Substitutions in a minibinder against a bacterial DUF5615 protein

The target was a bacterial DUF5615 domain-containing protein.

Target sequence: MKFKLDENLGRRAAAVLVEAGFDVATVSDQRLESAPDRAVIDHCVREERCLVTIDAEFGNPLRFPPQRYRGLVLLRLPARVTSELILDTVRTFRDALLSRERPPGGSISLPGPDRRLWVVQPGRVRLYQGGGSDDE

Starting binder sequence: NKYFKEFTDNTLAYIRNAMVYLSKYTDSKKYFKAYDALVAQLRTAYDAGDYQGVMDYLEELFDVLEDSDAAANQ

Predicted starting complex, target first:
Amino acid sequence: MKFKLDENLGRRAAAVLVEAGFDVATVSDQRLESAPDRAVIDHCVREERCLVTIDAEFGNPLRFPPQRYRGLVLLRLPARVTSELILDTVRTFRDALLSRERPPGGSISLPGPDRRLWVVQPGRVRLYQGGGSDDE
Amino acid sequence: NKYFKEFTDNTLAYIRNAMVYLSKYTDSKKYFKAYDALVAQLRTAYDAGDYQGVMDYLEELFDVLEDSDAAANQ
Repeated sequence: MKFKLDENLGRRAAAVLVEAGFDVATVSDQRLESAPDRAVIDHCVREERCLVTIDAEFGNPLRFPPQRYRGLVLLRLPARVTSELILDTVRTFRDALLSRERPPGGSISLPGPDRRLWVVQPGRVRLYQGGGSDDE
Repeated sequence: NKYFKEFTDNTLAYIRNAMVYLSKYTDSKKYFKAYDALVAQLRTAYDAGDYQGVMDYLEELFDVLEDSDAAANQ
């Protein structure tokens, strides 16, 4: 699975996913800050990447209906964010991704983030379903 | 907005299907009762155009699912 990570997540967060065997890109391009949300998500669609971000606007389904994208992962963090808290939340996300392939006995298997919104906190993942594919 | 309607309906169905699965392992009558009550309030918020209210009710519905999951795994 391919991901695009927000620059604010840092290199250590990207390494968590790279070391788990995922294809990771970071937002490090020529985009102007005046329109970062649309530019970021448009790049994710073109590159077929799931977006991993701390920007809560991507969790608004009126602005970013998940069925139009290759996955939206919102890391929901408290107002005072530390790098260790970011890492713990990305590790929660990594573990949820890996457990889909080998779910613990008696646990509900999570659908993947493609065309969906995952909201991730330390030790918790909530999945919001998109519709079917919208290729029109 | 058809995308938001699909998002809402599909998320409700996901939660309910997960609760149906868990009901094989625990008495879930109170969780389905709580689910039905929250969905009624959610639909009122949706019809009023209160999209933040819909999202807030979805979070409460996830709390019900998590309580059902905890009960099923005791």

All structures and outcomes here were computed from predicted models of the interface, and none was measured.

Candidate 1. F7A+E59D+F62Y altered the starting binder. Its Phe7, in helix 1, had rested against target Pro61, Pro66 and Tyr128. In helix 3, Glu59 had paired with target Arg76, and Phe62 had touched target Arg126 and Tyr128. The sequence containing these substitutions was predicted to bind far more tightly and became the current lead. Ala7 met target Gln129 and made a backbone hydrogen bond with Gly130. Asp59 paired with target Arg76 and Arg126 and hydrogen-bonded to Tyr128, while Tyr62 added a hydrogen bond to the target's Leu127 backbone. The added polar contacts may have helped, but no substitution was tested alone.

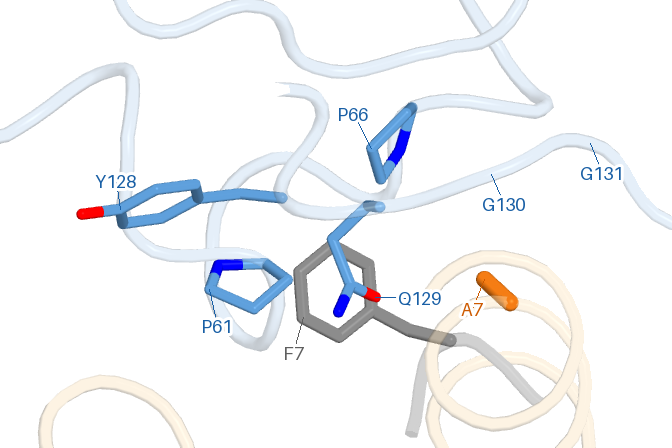
F7A near target Pro61, Pro66, Tyr128, Gln129 and Gly130, with the old side chain gray, the new one orange and target residues blue. Each close-up shows one of several predicted models, with close polar atoms joined by dashes; the text counts only contacts that most of the models share.

Candidate 2. Y62D replaced the binder ring that lay against target Arg126, Leu127 and Tyr128. Predicted affinity fell sharply relative to the current lead. The binder could not be placed reliably, so no new contacts could be read. Aspartate was probably too small to cover this surface, and its charge apparently did not compensate despite the nearby arginine.

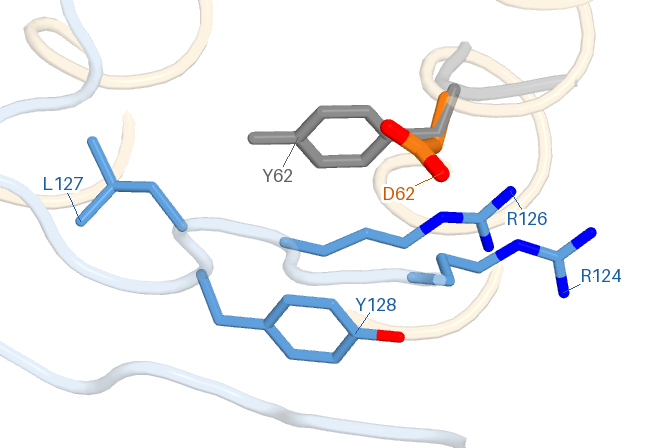
Y62D laid onto the earlier design's pose, beside target Arg124, Arg126, Leu127 and Tyr128.

Candidate 3. Y21N+M55S+L58I changed binder Tyr21, which touched target Gly106 and Ser107; Met55, which touched target Pro61, Tyr128 and Gln129; and Leu58, which also met Tyr128. The binder ended up binding much worse in the prediction. Asn21 held no consistent contact and Ser55 only grazed target Tyr128, though Ile58 still reached it. Lost packing from the two smaller, polar side chains was a plausible cause, but their effects were not separated.

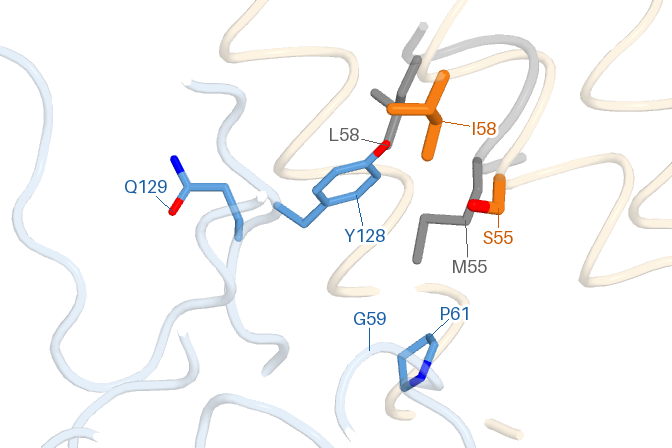
M55S and L58I with target Gly59, Pro61, Tyr128 and Gln129.

Candidate 4. A7T+Y62D+E66W replaced binder Ala7, beside target Gln129 and Gly130; Tyr62, against target Arg126 through Tyr128; and Glu66, salt-bridged to target Arg124 and Arg126. In the model, the combination appeared to leave the binder far worse at binding. No dependable arrangement of the complex emerged. Y62D had done the same alone, so little could be inferred about the other two substitutions.

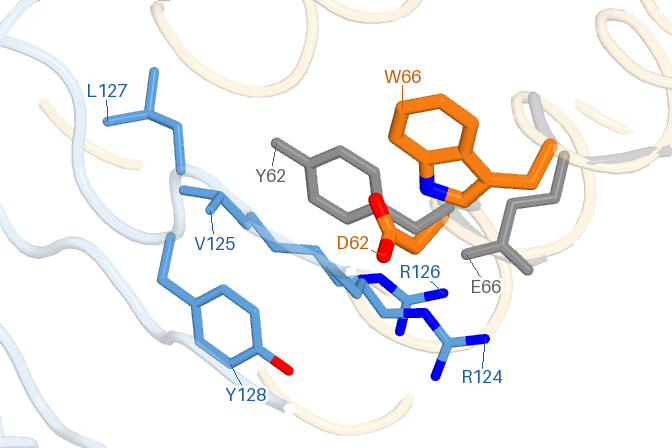
Y62D and E66W laid onto the earlier design's pose, with target Arg124 through Tyr128.

Candidate 5. Y14V shortened a helix 1 side chain that spanned target Ile108, Leu110, Pro111 and Leu127. If it were made, the prediction indicated, binding would be severely compromised. Val14 kept only Leu127 of those partners and picked up target Gln129, while binder Ala7 lost its backbone hydrogen bond. Valine, although hydrophobic, probably lacked the reach to cover the target's nonpolar loop.

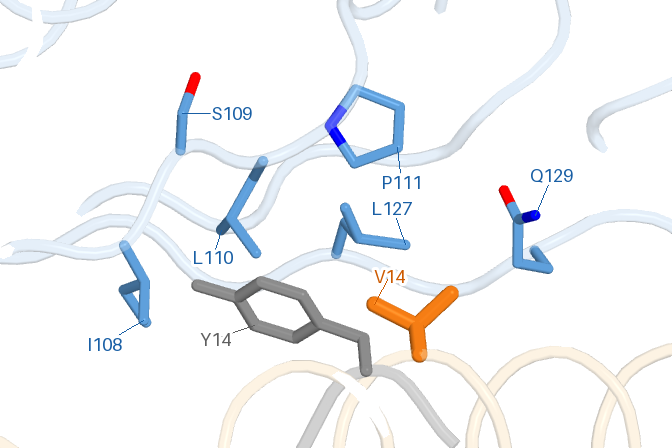
Y14V with target Ile108, Leu110, Pro111, Leu127 and Gln129.

Candidate 6. A7E+N17F+D59Y changed binder Ala7, next to target Gln129 and Gly130; Asn17, which only brushed target Ile108; and Asp59, which engaged target Arg76, Arg126 and Tyr128. This sequence was predicted to bind far more loosely. Its placement was too uncertain to assign contacts. Removing an acid from beside two arginines could have been costly, as could crowding position 7 with a charged group.

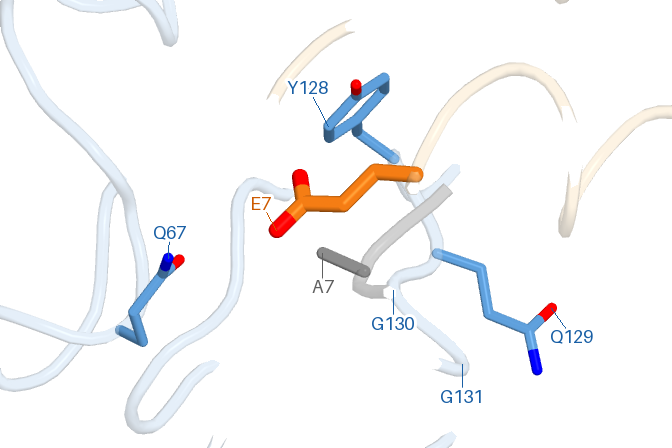
A7E with target Gln67, Tyr128, Gln129, Gly130 and Gly131.

Candidate 7. D63N neutralized a helix 3 residue that formed a salt bridge with target Arg126. Computed affinity decreased greatly against the current lead. Asn63 still hydrogen-bonded to that arginine, but the binder shifted, and its Phe4 and Ala7 lost contact with target Gln129. Because asparagine is nearly the same size as aspartate, the result pointed to a need for the negative charge itself.

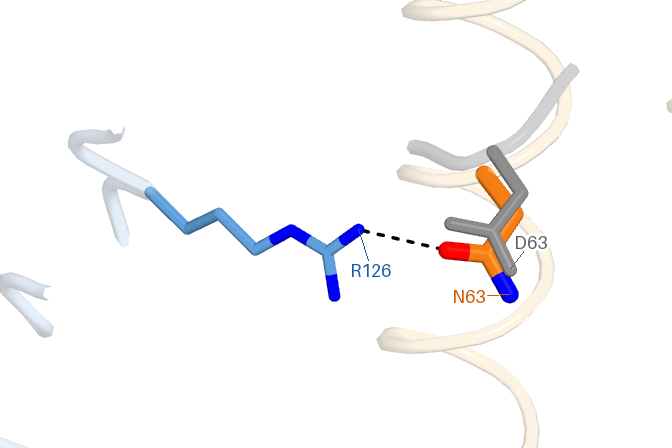
D63N with target Arg126.

Candidate 8. Y51N replaced a helix 3 tyrosine that lay along target Asn60, Pro61 and Leu62 and hydrogen-bonded to the Gly59 backbone. The binder ended up with worse predicted binding. Asn51 retained only target Leu62, and contacts along binder helix 1 rearranged. The small amide probably covered too little of the surface that the ring had occupied.

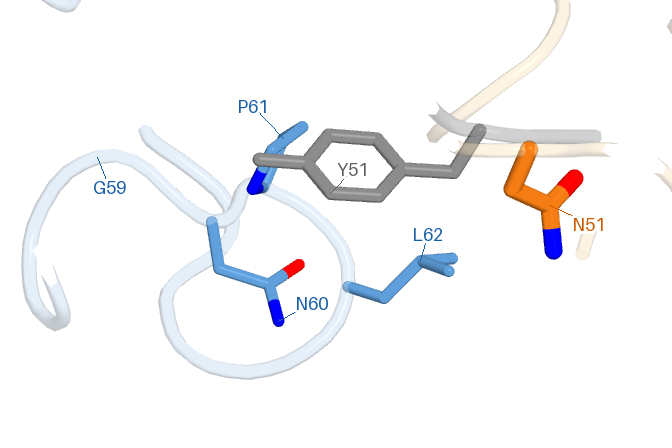
Y51N with target Gly59, Asn60, Pro61 and Leu62.

Candidate 9. Y62I put a branched aliphatic side chain where the binder's tyrosine touched target Arg126 through Tyr128 and bonded to the Leu127 backbone. In the model, it appeared to leave the binder much poorer at binding. No trustworthy pose was obtained. Hydrophobicity alone seemed insufficient, and together with Y62D this suggested a preference for a flat ring against the target strand.

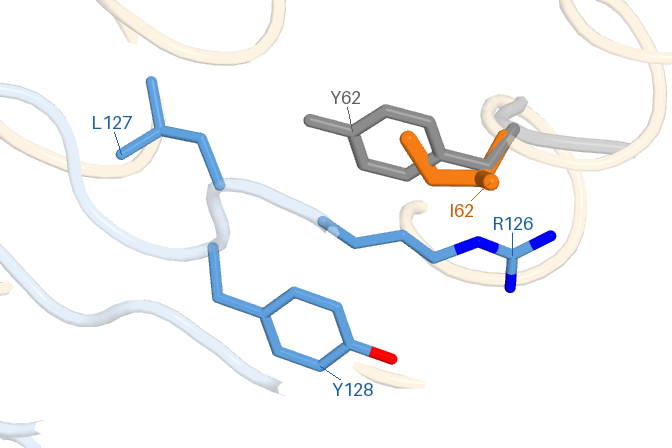
Y62I laid onto the earlier design's pose, with target Arg126, Leu127 and Tyr128.

Candidate 10. F4R+Y51L replaced two binder rings, one in helix 1 and one in helix 3, whose contacts overlapped at target Pro61 and Leu62. Were both made, binding would be expected to suffer badly. The complex had no well-defined geometry. Arginine would plausibly be unwelcome on this nonpolar patch, and leucine could not supply the tyrosine's hydrogen bond, but either or both could have been responsible.

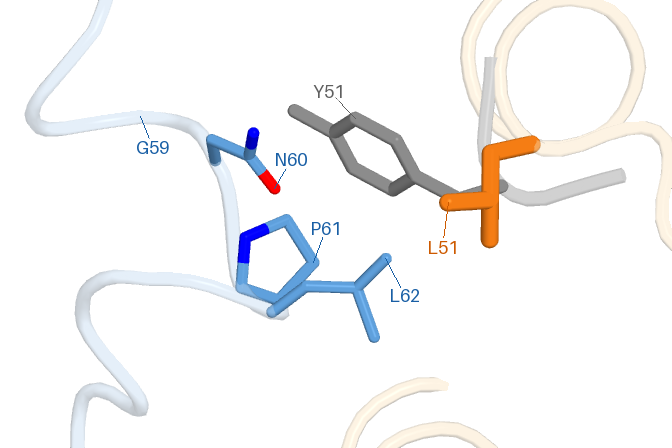
Y51L with target Gly59, Asn60, Pro61 and Leu62.

Candidate 11. A7F restored the starting residue where binder Ala7 touched target Gln129 and bonded to the Gly130 backbone. The sequence containing it was predicted to bind more tightly and became the current lead. Phe7 settled against target Pro61, Pro66, Leu117 and Tyr128, and binder Thr11 regained its hydrogen bond to the target's Gln129 backbone. Filling this hydrophobic site likely explained the gain. It also implied that candidate 1 had benefited from E59D, F62Y or both, in spite of F7A.

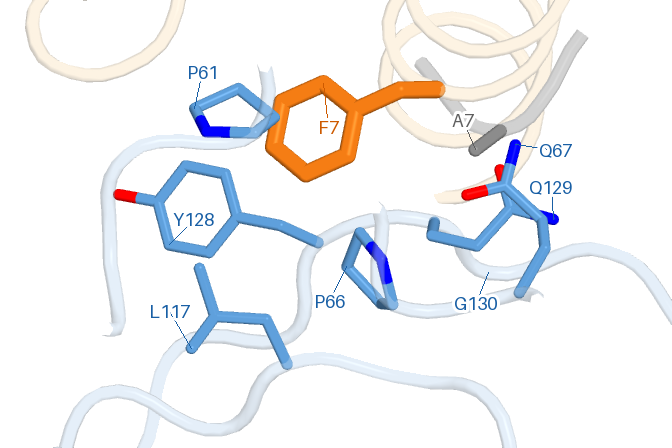
A7F with target Pro61, Pro66, Leu117, Tyr128 and Gln129.

Candidate 12. E66P replaced the helix 3 glutamate that paired with target Arg124 and Arg126. With the current lead as reference, modelled affinity dropped steeply. Binder Pro66 made no lasting target contact, and binder Tyr62 lost its packing against target Leu127. The loss of both salt bridges was a likely cause, possibly compounded by proline's tendency to disrupt helices.

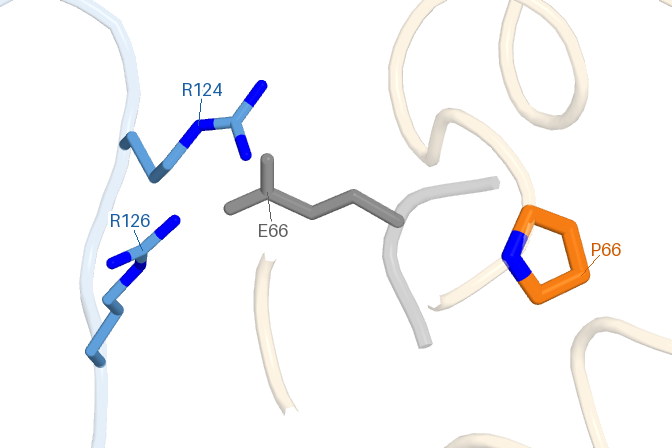
E66P with target Arg124 and Arg126.

Candidate 13. E6L+T11V+Y62V changed three hydrogen-bonding binder residues: Glu6 bonded to target Gln67, Thr11 to the target's Gln129 backbone, and Tyr62 to its Leu127 backbone. The binder ended up binding far worse by computation. It could not be positioned with any certainty. The outcome was consistent with a need for a ring at binder position 62, although the other substitutions might also have accounted for it.

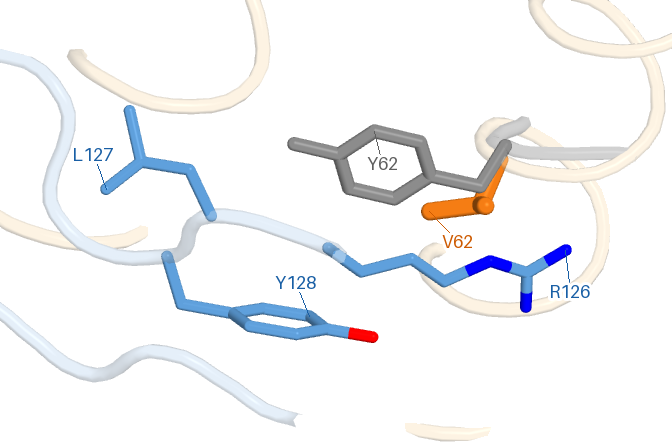
Y62V laid onto the earlier design's pose, with target Arg126, Leu127 and Tyr128.

Candidate 14. F4H exchanged the helix 1 phenyl ring on target Pro61 and Leu62 for an imidazole. In the model, this appeared to make the binder far worse at binding. His4 touched the same two residues, so the contacts did not explain the loss. A smaller, more polar ring may have paid a price for leaving water to sit on a nonpolar surface.

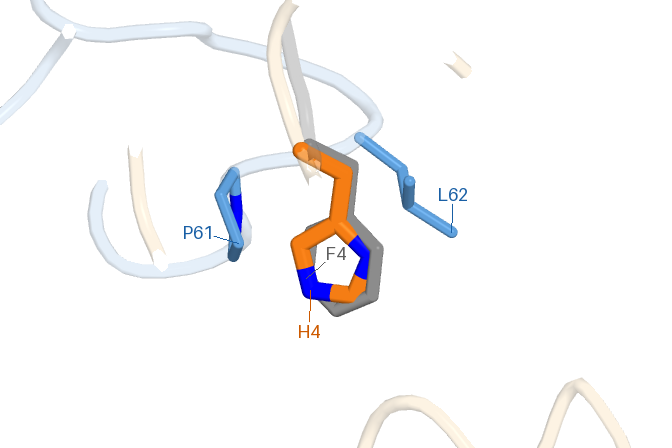
F4H with target Pro61 and Leu62.

Candidate 15. T11V swapped a hydroxyl for a methyl in binder Thr11, which touched target Tyr128 and hydrogen-bonded to the Gln129 backbone. If it were made, binding would be expected to weaken drastically. The prediction offered no reliable binding mode. Since the two side chains are so similar in shape, the hydroxyl's hydrogen bond was probably important. This substitution could also have been enough to explain candidate 13.

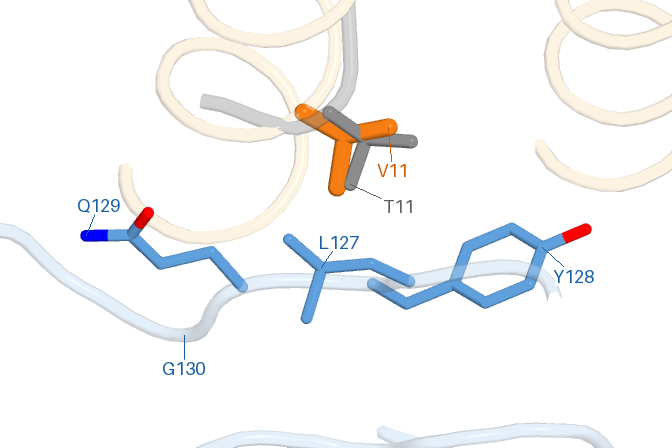
T11V with target Leu127, Tyr128, Gln129 and Gly130.

Candidate 16. E66D shortened the binder acid facing target Arg124 and Arg126 by one carbon. Predicted affinity decreased relative to the current lead, though less than with proline. Asp66 kept both salt bridges, and binder Tyr21 gained a hydrogen bond to the target's Ser107 backbone, so the contacts gave no clear reason. Glutamate's extra length may have allowed better geometry with the two arginines.

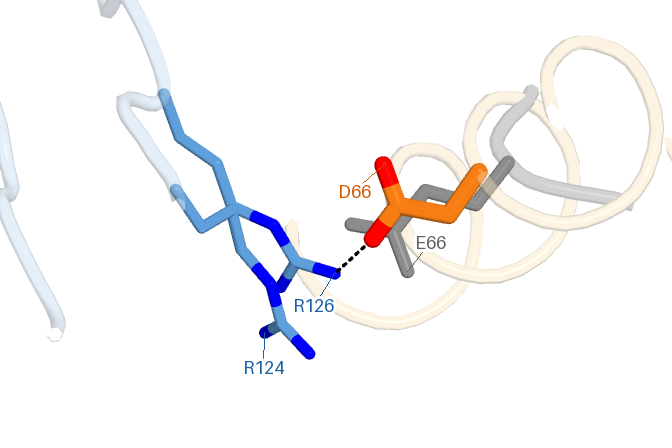
E66D with target Arg124 and Arg126.

Candidate 17. N10G+Y62H changed binder Asn10, against target Gln129, and binder Tyr62, against target Arg126 through Tyr128. The binder ended up with better predicted binding and became the current lead. Gly10 made a backbone hydrogen bond with target Gly130, and His62 preserved the tyrosine's contacts, including the bond to the target's Leu127 backbone. Binder Ala18, Leu22 and Leu65 also closed onto target Ile108. Glycine may have let the backbones approach, and histidine may have offered a more compact hydrogen-bonding ring, but neither could be credited alone.

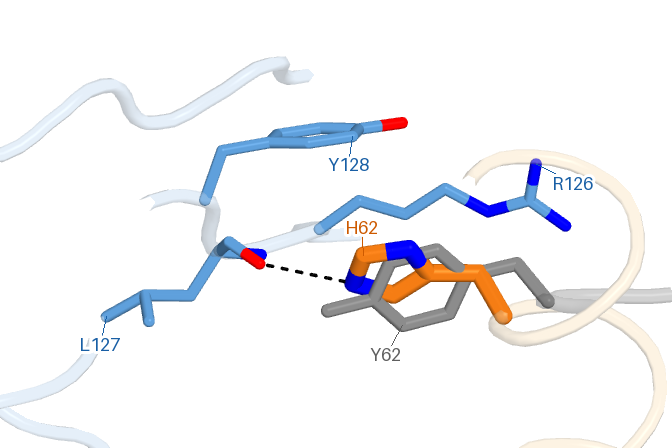
Y62H with target Arg126, Leu127 and Tyr128.

Candidate 17 was the best design overall, differing from the start by N10G+E59D+F62H. It was predicted to bind far better than the start, with a confidently modelled interface.

Final binder sequence: NKYFKEFTDGTLAYIRNAMVYLSKYTDSKKYFKAYDALVAQLRTAYDAGDYQGVMDYLDELHDVLEDSDAAANQ

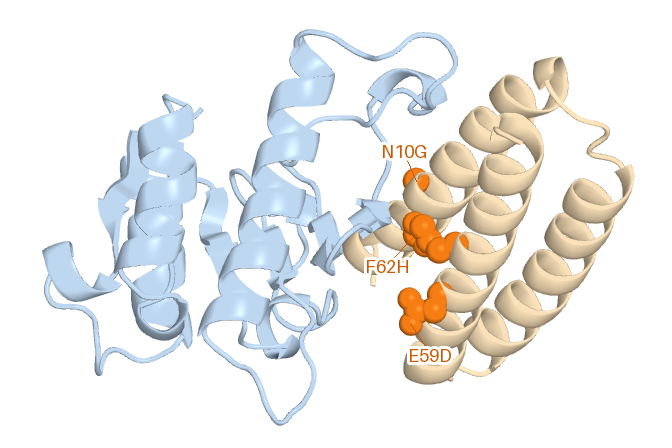
The whole final complex, with the target pale blue, the binder pale orange and the side chains that differ from the start as orange spheres.

On binder helix 1, the predictions favored phenylalanine at positions 4 and 7 for the nonpolar surface around target Pro61, threonine at 11 for the target's Gln129 backbone, and tyrosine at 14 to reach target Pro111 and Leu127. On helix 3, they favored tyrosine at 51 and a flat ring at 62, where both tyrosine and histidine could bond to the target's Leu127 backbone. They also favored acids opposite the target's arginines, with Asp63 facing Arg126 and Glu66 facing both Arg124 and Arg126. Binder Gly10, Asp59 and His62 were supported only in combinations, as was keeping Tyr21, Met55 and Leu58.

The predictions argued against shrinking the binder's rings at 7, 14 or 51, adding polarity at 4, removing the hydroxyl at 11, placing an acid or a branched aliphatic residue at 62, neutralizing 63, and putting proline or a shorter acid at 66.